# Binder changes at the surface of TetR

The target was the regulatory protein TetR from Clostridia.

Target sequence: MKKQPEVTERTKAILMDSFWQLYRENDIRKITIKDITEKAGYNRSTFYQYFVDVYDLLNQLEDSLIQYISDNVKLSLVSSIGDDFIEQMAQLYDLKGEYISVLLSKNGDPMFAEKLKSALSFIIFDKLEIKRDKAHMDLMFEFAISGMLSAITKWYNLGKPIPSKEMVVMLRSMLFKGASSYIR

Starting minibinder sequence: MSEEERKNKIIKRLLKVIRENAEITDADELFDKTYEEAKEIFEEYGEDESLIEDYVDRALYLYLKFGA

Structure prediction before any mutation:
Amino acid sequence: MKKQPEVTERTKAILMDSFWQLYRENDIRKITIKDITEKAGYNRSTFYQYFVDVYDLLNQLEDSLIQYISDNVKLSLVSSIGDDFIEQMAQLYDLKGEYISVLLSKNGDPMFAEKLKSALSFIIFDKLEIKRDKAHMDLMFEFAISGMLSAITKWYNLGKPIPSKEMVVMLRSMLFKGASSYIR
Amino acid sequence: MSEEERKNKIIKRLLKVIRENAEITDADELFDKTYEEAKEIFEEYGEDESLIEDYVDRALYLYLKFGA
Repeated sequence: MKKQPEVTERTKAILMDSFWQLYRENDIRKITIKDITEKAGYNRSTFYQYFVDVYDLLNQLEDSLIQYISDNVKLSLVSSIGDDFIEQMAQLYDLKGEYISVLLSKNGDPMFAEKLKSALSFIIFDKLEIKRDKAHMDLMFEFAISGMLSAITKWYNLGKPIPSKEMVVMLRSMLFKGASSYIR
Repeated sequence: MSEEERKNKIIKRLLKVIRENAEITDADELFDKTYEEAKEIFEEYGEDESLIEDYVDRALYLYLKFGA
């Protein structure tokens, strides 16, 4: 029988989830394709249908995550004001906070941090139509983006000690009130 | 010889090993067999043996997915 598209996507997702369960607790250099396929209930040939190797799997996971974050940030910025923004960003924190905190940790992937910062900077420039004084804007965005990501990572590692909506309100207030003097 | 040319030659050699062992239908067993044979290939090309798994994965990926 020919594979159906929805079965193909489910198989890929199961392999990615199996990798994630291993990666959250282990150095990637210690994770083999066999480890992933045994956990997922598939064989090595099935893995090769989707991924070249473990690092390719990680890259695809990161790219998918960055795309998801980017789409939600764009939507939130377009909606702009009020409870819809807070609710959408709080849901993003709840759904993806573990992935972000692990990938940004000391045992994570430094390429993910750079990919994410680049994607967020591009969205902010595009949406806000910011005229760039390169030195000030580069430093301001580095402060804002790195501070936000560090705070989210800390919040998650503490067991999310305040509600996600309150995290969003706090971070928005600290960042946008501070940044408004440089944005037109 | 460029690094890319050396990589391509090693991959071609690994593909030959894989094809010569085509009777092995289990992909993990084929991986293990190819991995052992890759040690001599890497020695011949002076390539870092820590890379064997990455190269064998690449060759098996090409063979099983694309029929190389």

All structures and outcomes here were predicted by computation, and none was checked by experiment.

## Mutant 1: p.Asp28Arg, p.Lys65Tyr

Binder Asp28, in helix 2, formed a salt bridge with target Arg44, while binder Lys65, in helix 3, hydrogen-bonded to the backbone of target Gln49. This variant was predicted to be a far weaker binder than the starting design, which remained the running best.

No reliable bound structure emerged. An arginine facing target Arg44 probably turned attraction into repulsion, although the loss of the lysine may also have mattered.

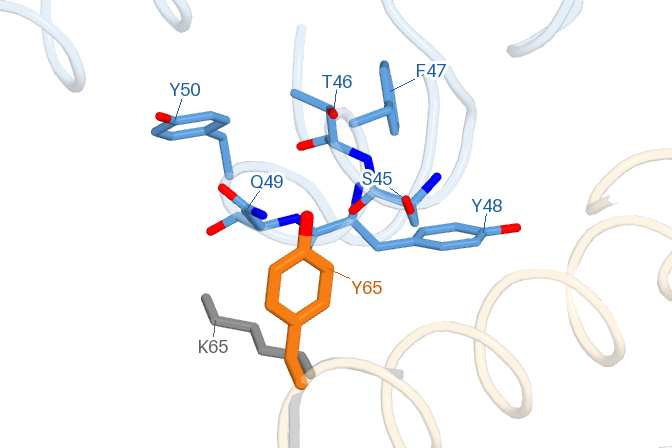
The p.Lys65Tyr change, overlaid on the earlier pose near target Tyr48 and Gln49, with the old side chain gray, the new one orange and target residues blue. In every panel, a dashed line is a polar contact in that particular model; a bond that most other predictions lack is treated as absent in the text.

## Mutant 2: p.Asp28Asn, p.Asp57Glu

Both binder aspartates formed salt bridges with target Arg44. Binder Asp57, in helix 3, also lay against target Ile33 and hydrogen-bonded to target Tyr48. The modelled interface after these changes was plausibly much less stable, and neither was kept.

The binder could not be placed with confidence. Glutamate retains the charge but is one methylene longer, so it may have misaligned the carboxylate just as the other salt bridge was removed.

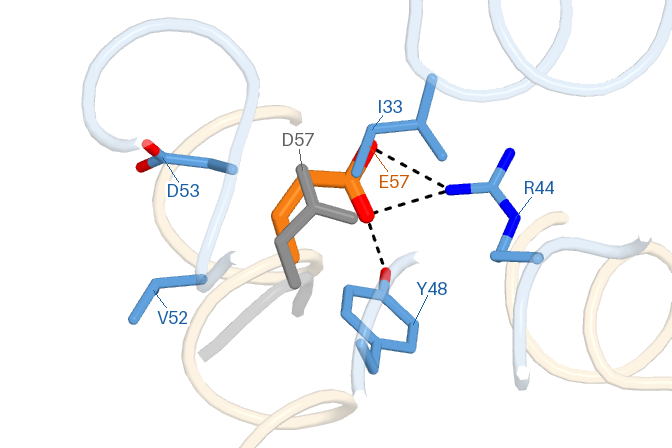
The p.Asp57Glu change beside target Ile33, Arg44 and Tyr48.

## Mutant 3: p.Asp28Asn, p.Phe31Tyr

Both helix 2 residues touched target Arg44, binder Asp28 through its salt bridge and binder Phe31 through packing. The model said these changes strengthened the interface, and the mutant became the running best.

Binder Asn28 hydrogen-bonded to target Arg44 and rested against both it and target Lys34. Binder Tyr31 kept the packing on the arginine, and binder Asp57 gained contact with target Asp53. A neutral hydrogen-bond acceptor thus seemed sufficient at position 28, which cast suspicion on the glutamate in mutant 2. The gain could not be assigned to either change alone.

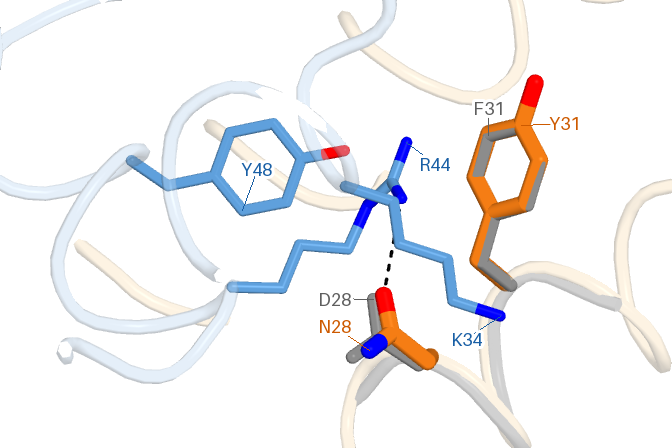
The p.Asp28Asn and p.Phe31Tyr changes with target Lys34, Arg44 and Tyr48.

## Mutant 4: p.Glu53His, p.Asp54Ala, p.Lys65Arg

In binder helix 3, Glu53 had no consistent partner, Asp54 sat near the like charge of target Asp53, and Lys65 touched target Gln49 and hydrogen-bonded to its backbone. This variant was predicted to be a stronger binder than the running best, and all three changes were carried forward.

Binder His53 now met target Thr32, binder Arg65 lay against target Tyr48, and binder Ala54 made no lasting contact. Binder Asp26 gained a hydrogen bond to target Asn43, and binder Asp57 shifted its packing from target Asp53 to Ile33. Binder Asn28 and Tyr61 lost their packing with target Arg44 and Phe51, respectively. Relief of charge repulsion and the new contacts could each have helped.

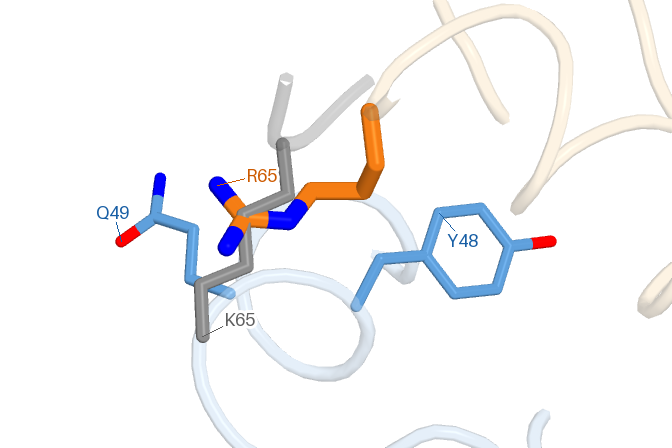
The p.Lys65Arg change next to target Tyr48 and Gln49.

## Mutant 5: p.Asp26Gln, p.His53Asn

Asp26, in a binder loop, hydrogen-bonded to target Asn43, and binder His53 touched target Thr32. The computed interface after these changes was plausibly far less stable, so the running best stood.

Neither new amide found a steady partner. Binder Ala27, Asp57 and Arg65 also lost their packing against target Ser45, Ile33 and Tyr48, respectively, although contacts with target Phe51 and Asp53 returned. One or both of the replaced residues probably helped seat the rest of the binder.

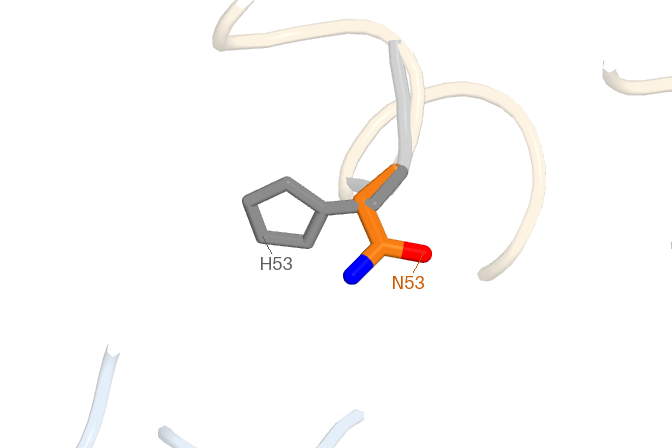
The p.His53Asn change, with the old binder overlaid on the new pose and no target residue near enough to draw.

## Mutant 6: p.Asn28Glu, p.Asp57Ile, p.Tyr61Met

Binder Asn28 hydrogen-bonded to target Arg44, and binder Asp57 engaged target Ile33, Arg44 and Tyr48. Binder Tyr61, a turn further along helix 3, lay against target Tyr48 and Val52. According to the model, these changes greatly weakened the interface, and they were dropped.

The bound arrangement was uncertain. Isoleucine's side chain can form neither a salt bridge nor a hydrogen bond, making it a likely cause, though the other changes could have contributed.

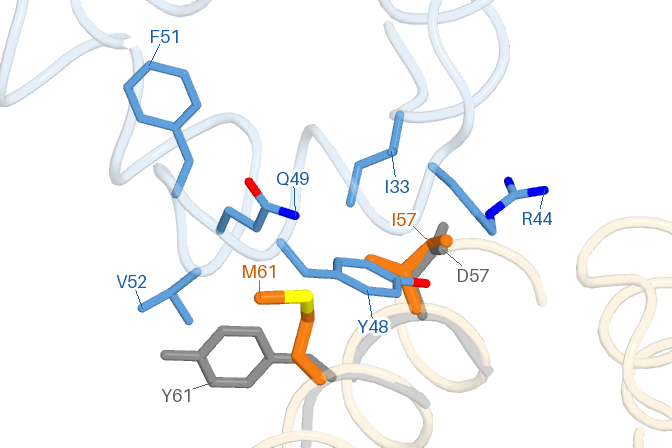
The p.Tyr61Met and p.Asp57Ile changes, overlaid on the earlier pose near target Ile33, Arg44, Tyr48 and Val52.

## Mutant 7: p.Ala27Ser, p.Tyr31Lys, p.Arg58Asn

In binder helix 2, Ala27 nestled against target Arg44 and Ser45, and Tyr31 touched the same arginine. Binder Arg58, in helix 3, only grazed target Asp53. This variant was predicted to bind far more weakly than the running best and was set aside.

No dependable complex resulted. Lysine plausibly brought a repelling charge toward target Arg44 while removing aromatic packing, but its effect was not isolated.

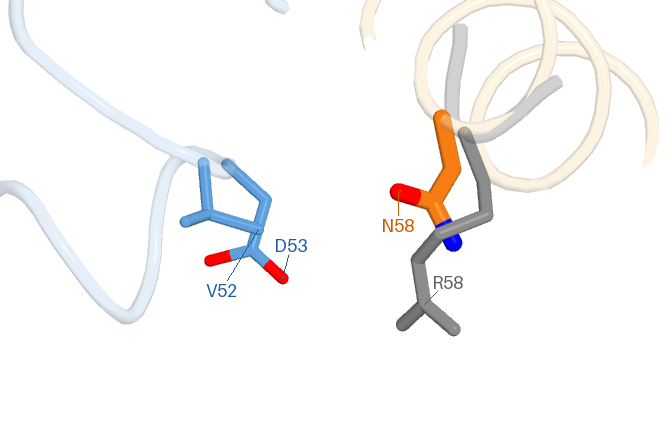
The p.Arg58Asn change, overlaid on the earlier pose beside target Val52 and Asp53.

## Mutant 8: p.Tyr31Phe, p.His53Glu

Binder Tyr31 touched target Arg44 and binder His53 touched target Thr32, and both reverted to their starting residues. The modelled interface was plausibly much less stable afterward, leaving the running best in place.

The restored residues touched the same partners. Binder Arg65 lost target Tyr48, while binder Tyr61 regained target Phe51. These modest shifts did not explain so large a drop, which may have involved the missing hydroxyl or the added negative charge.

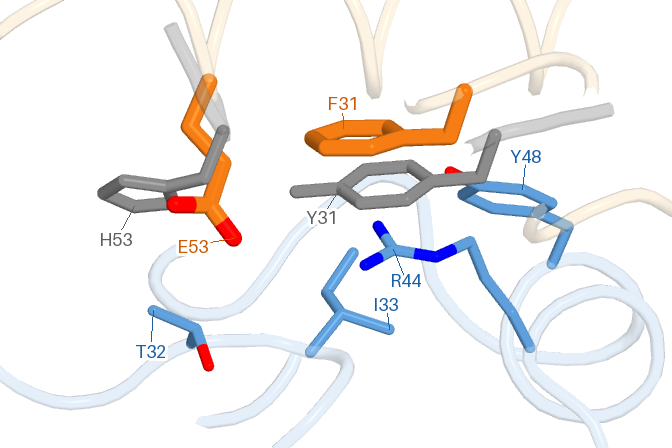
The p.His53Glu and p.Tyr31Phe changes with target Thr32, Ile33, Arg44 and Tyr48.

## Mutant 9: p.Asp57Ile, p.Leu60Ile, p.Arg65Thr

All three binder residues met target Tyr48 from helix 3, and Asp57 also engaged target Ile33 and Arg44. The model said these changes severely weakened the interface, and none was retained.

The binder's placement was unresolved. Losing the carboxylate was again a likely cause. Isoleucine and threonine also branch at the beta carbon, which tends to suit helices less well.

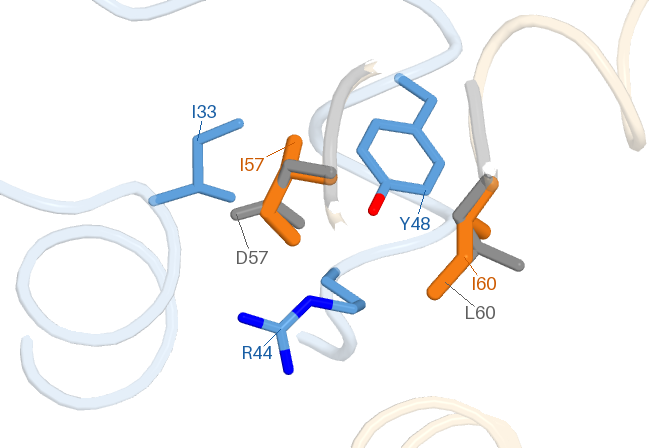
The p.Asp57Ile and p.Leu60Ile changes, overlaid on the earlier pose near target Ile33, Arg44 and Tyr48.

## Mutant 10: p.Ser50Glu, p.Phe66Leu

Ser50 and Phe66, toward opposite ends of binder helix 3, had no regular contact with the target. This variant was predicted to be a stronger binder than the running best and replaced it.

Neither new residue engaged the target steadily, but binder Asn28 gained a hydrogen bond to the backbone of target Arg44. Contacts at the changed sites did not explain the gain. Glutamate and leucine both favor helices, so they may have steadied the binder's fold.

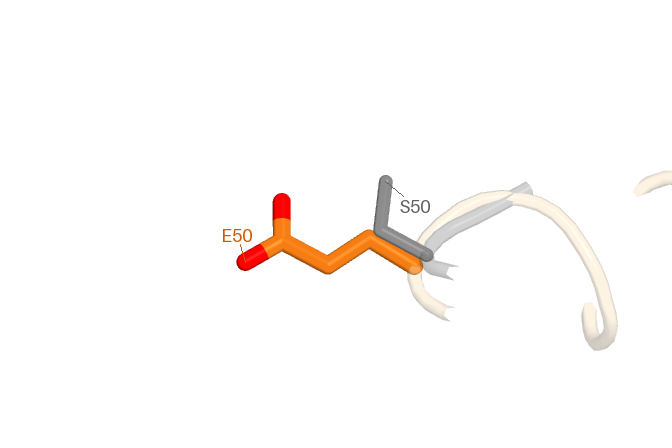
The p.Ser50Glu change, with no target residue close enough to show.

## Mutant 11: p.Tyr31Ser, p.Leu64Ala

Binder Tyr31 rested on target Arg44, and binder Leu64, in helix 3, on target Tyr48. After these changes the computed interface was plausibly far less stable, and the running best was kept.

There was no trustworthy pose to inspect. Both replacements were much smaller and probably left these target side chains poorly covered.

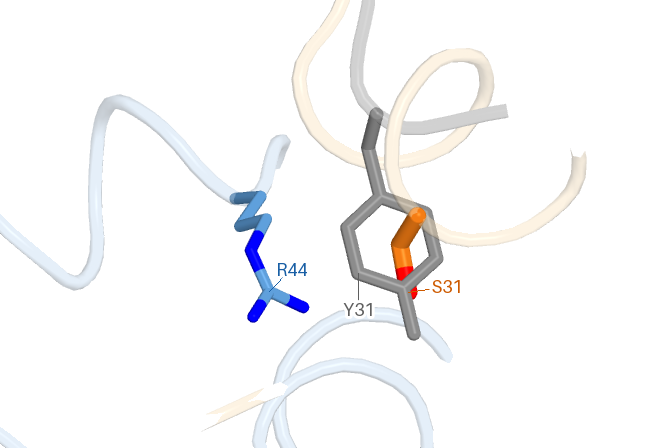
The p.Tyr31Ser change beside target Arg44.

## Mutant 12: p.Tyr31Met, p.Asp57Glu, p.Tyr61Phe

Binder Tyr31 touched target Arg44, binder Asp57 linked target Arg44 and Tyr48 while touching Ile33, and binder Tyr61 met target Tyr48 and Val52. The model indicated that these changes sharply weakened the interface, so they were discarded.

No convincing binding mode appeared. The longer acid was a suspect, as in mutant 2, but the binder had also lost a ring at position 31 and a hydroxyl at position 61.

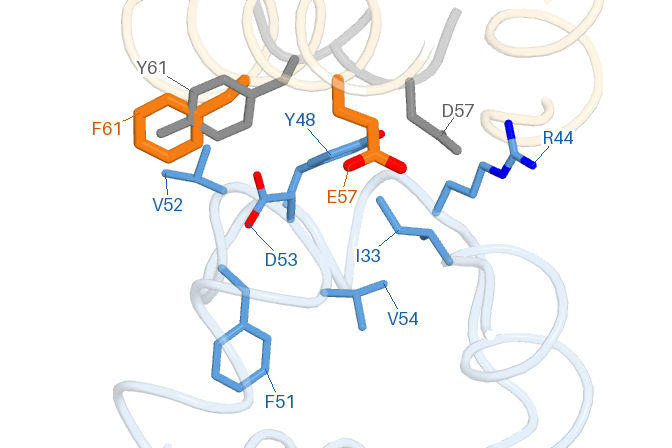
The p.Asp57Glu and p.Tyr61Phe changes among target Ile33, Arg44, Tyr48, Val52 and Val54.

## Mutant 13: p.Asp57Glu, p.Tyr61Phe

Binder Asp57 and Tyr61, both partners of target Tyr48, were changed again, this time with binder Tyr31 retained. This variant was predicted to be a much weaker binder than the running best and was not adopted.

Its position on the target was again uncertain, so the methionine in mutant 12 was not needed for a large loss. Every mutant with Glu57 fared badly, suggesting that reach mattered as well as charge, although a role for the hydroxyl of binder Tyr61 was not excluded.

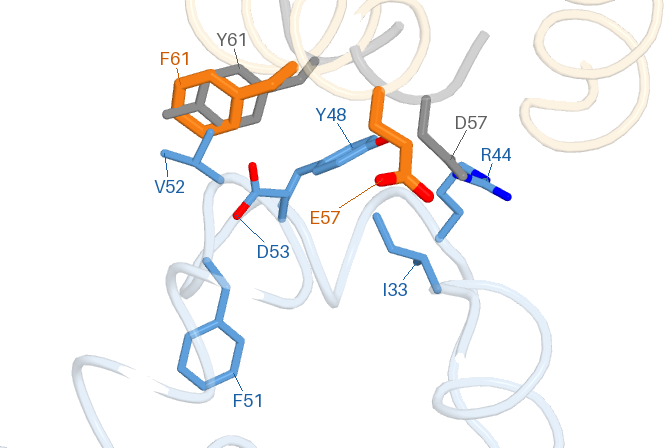
The p.Asp57Glu and p.Tyr61Phe changes near target Arg44, Tyr48, Phe51 and Val52.

## Mutant 14: p.Asn28Thr, p.Tyr31Gln

Binder Asn28 touched target Asn43 and hydrogen-bonded to the side chain and backbone of target Arg44, against which binder Tyr31 lay. The predicted interface after these changes was plausibly much less stable, and the running best stayed.

New contacts could not be read reliably. Threonine probably could not reproduce the amide's hydrogen bonds, and glutamine lacked a broad ring to set against the arginine.

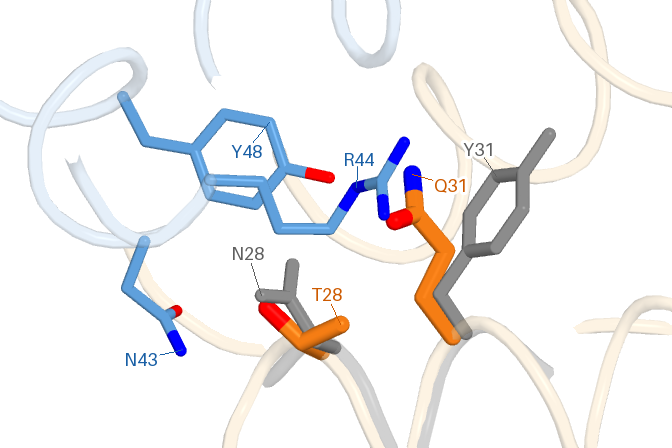
The p.Asn28Thr and p.Tyr31Gln changes, overlaid on the earlier pose near target Asn43, Arg44 and Tyr48.

## Mutant 15: p.Asp26Gln, p.Leu64Phe, p.Arg65Tyr

Binder Asp26 hydrogen-bonded to target Asn43, while binder Leu64 and Arg65 lay against target Tyr48. The model said these changes greatly weakened the interface, and they were not carried forward.

The binder found no well-defined position. The added rings may have crowded target Tyr48, and glutamine may have lost the loop's hydrogen bond, as in mutant 5.

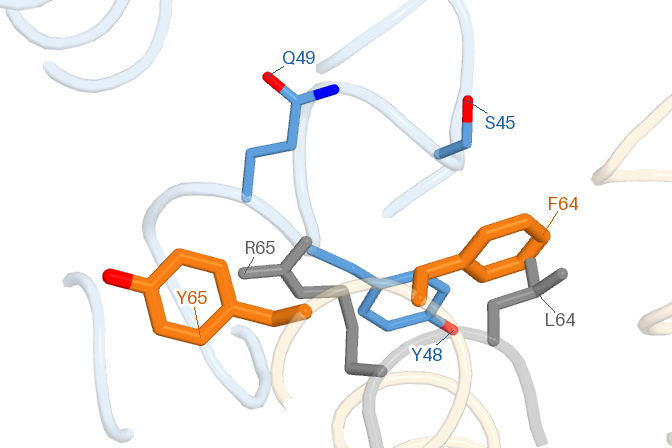
The p.Leu64Phe and p.Arg65Tyr changes with target Ser45, Tyr48 and Gln49.

## What the predictions favored

The overall best was mutant 10, which had a confidently modelled interface and was predicted to bind far better than the starting design. It carried p.Asp28Asn, p.Phe31Tyr, p.Ser50Glu, p.Glu53His, p.Asp54Ala, p.Lys65Arg and p.Phe66Leu.

Final sequence: MSEEERKNKIIKRLLKVIRENAEITDANELYDKTYEEAKEIFEEYGEDEELIHAYVDRALYLYLRLGA

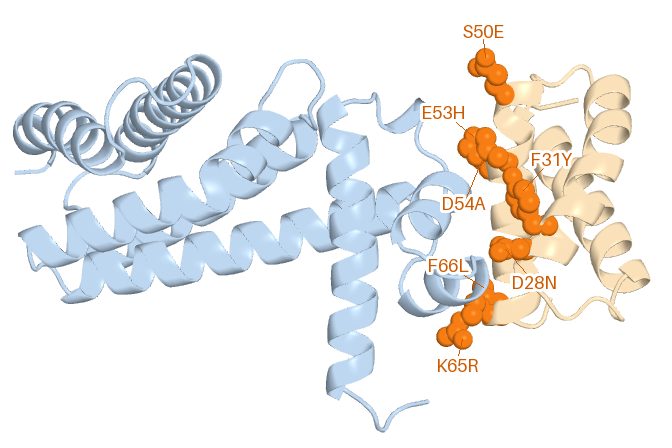
The whole final complex, with the target pale blue, the binder pale orange and side chains that differ from the start as orange spheres.

Every mutant combined changes, so preferences at single positions remained inferences. The predictions favored a binder built around target Arg44 and Tyr48, with a short carboxylate, binder Asp57, linking the two. Around the arginine, they favored the binder's small Ala27, neutral amide Asn28 and aromatic Tyr31. Around the tyrosine, they favored packing from binder Leu60, Tyr61, Leu64 and the long Arg65. Binder Asp26 and His53 added a hydrogen bond to target Asn43 and packing against target Thr32, while a neutral binder residue 54 avoided the charge of target Asp53.

The predictions disfavored designs that lengthened or removed the acid at binder position 57, placed positive charge at 28 or 31, gave up the ring at 31, or made residue 64 much smaller or bulkier.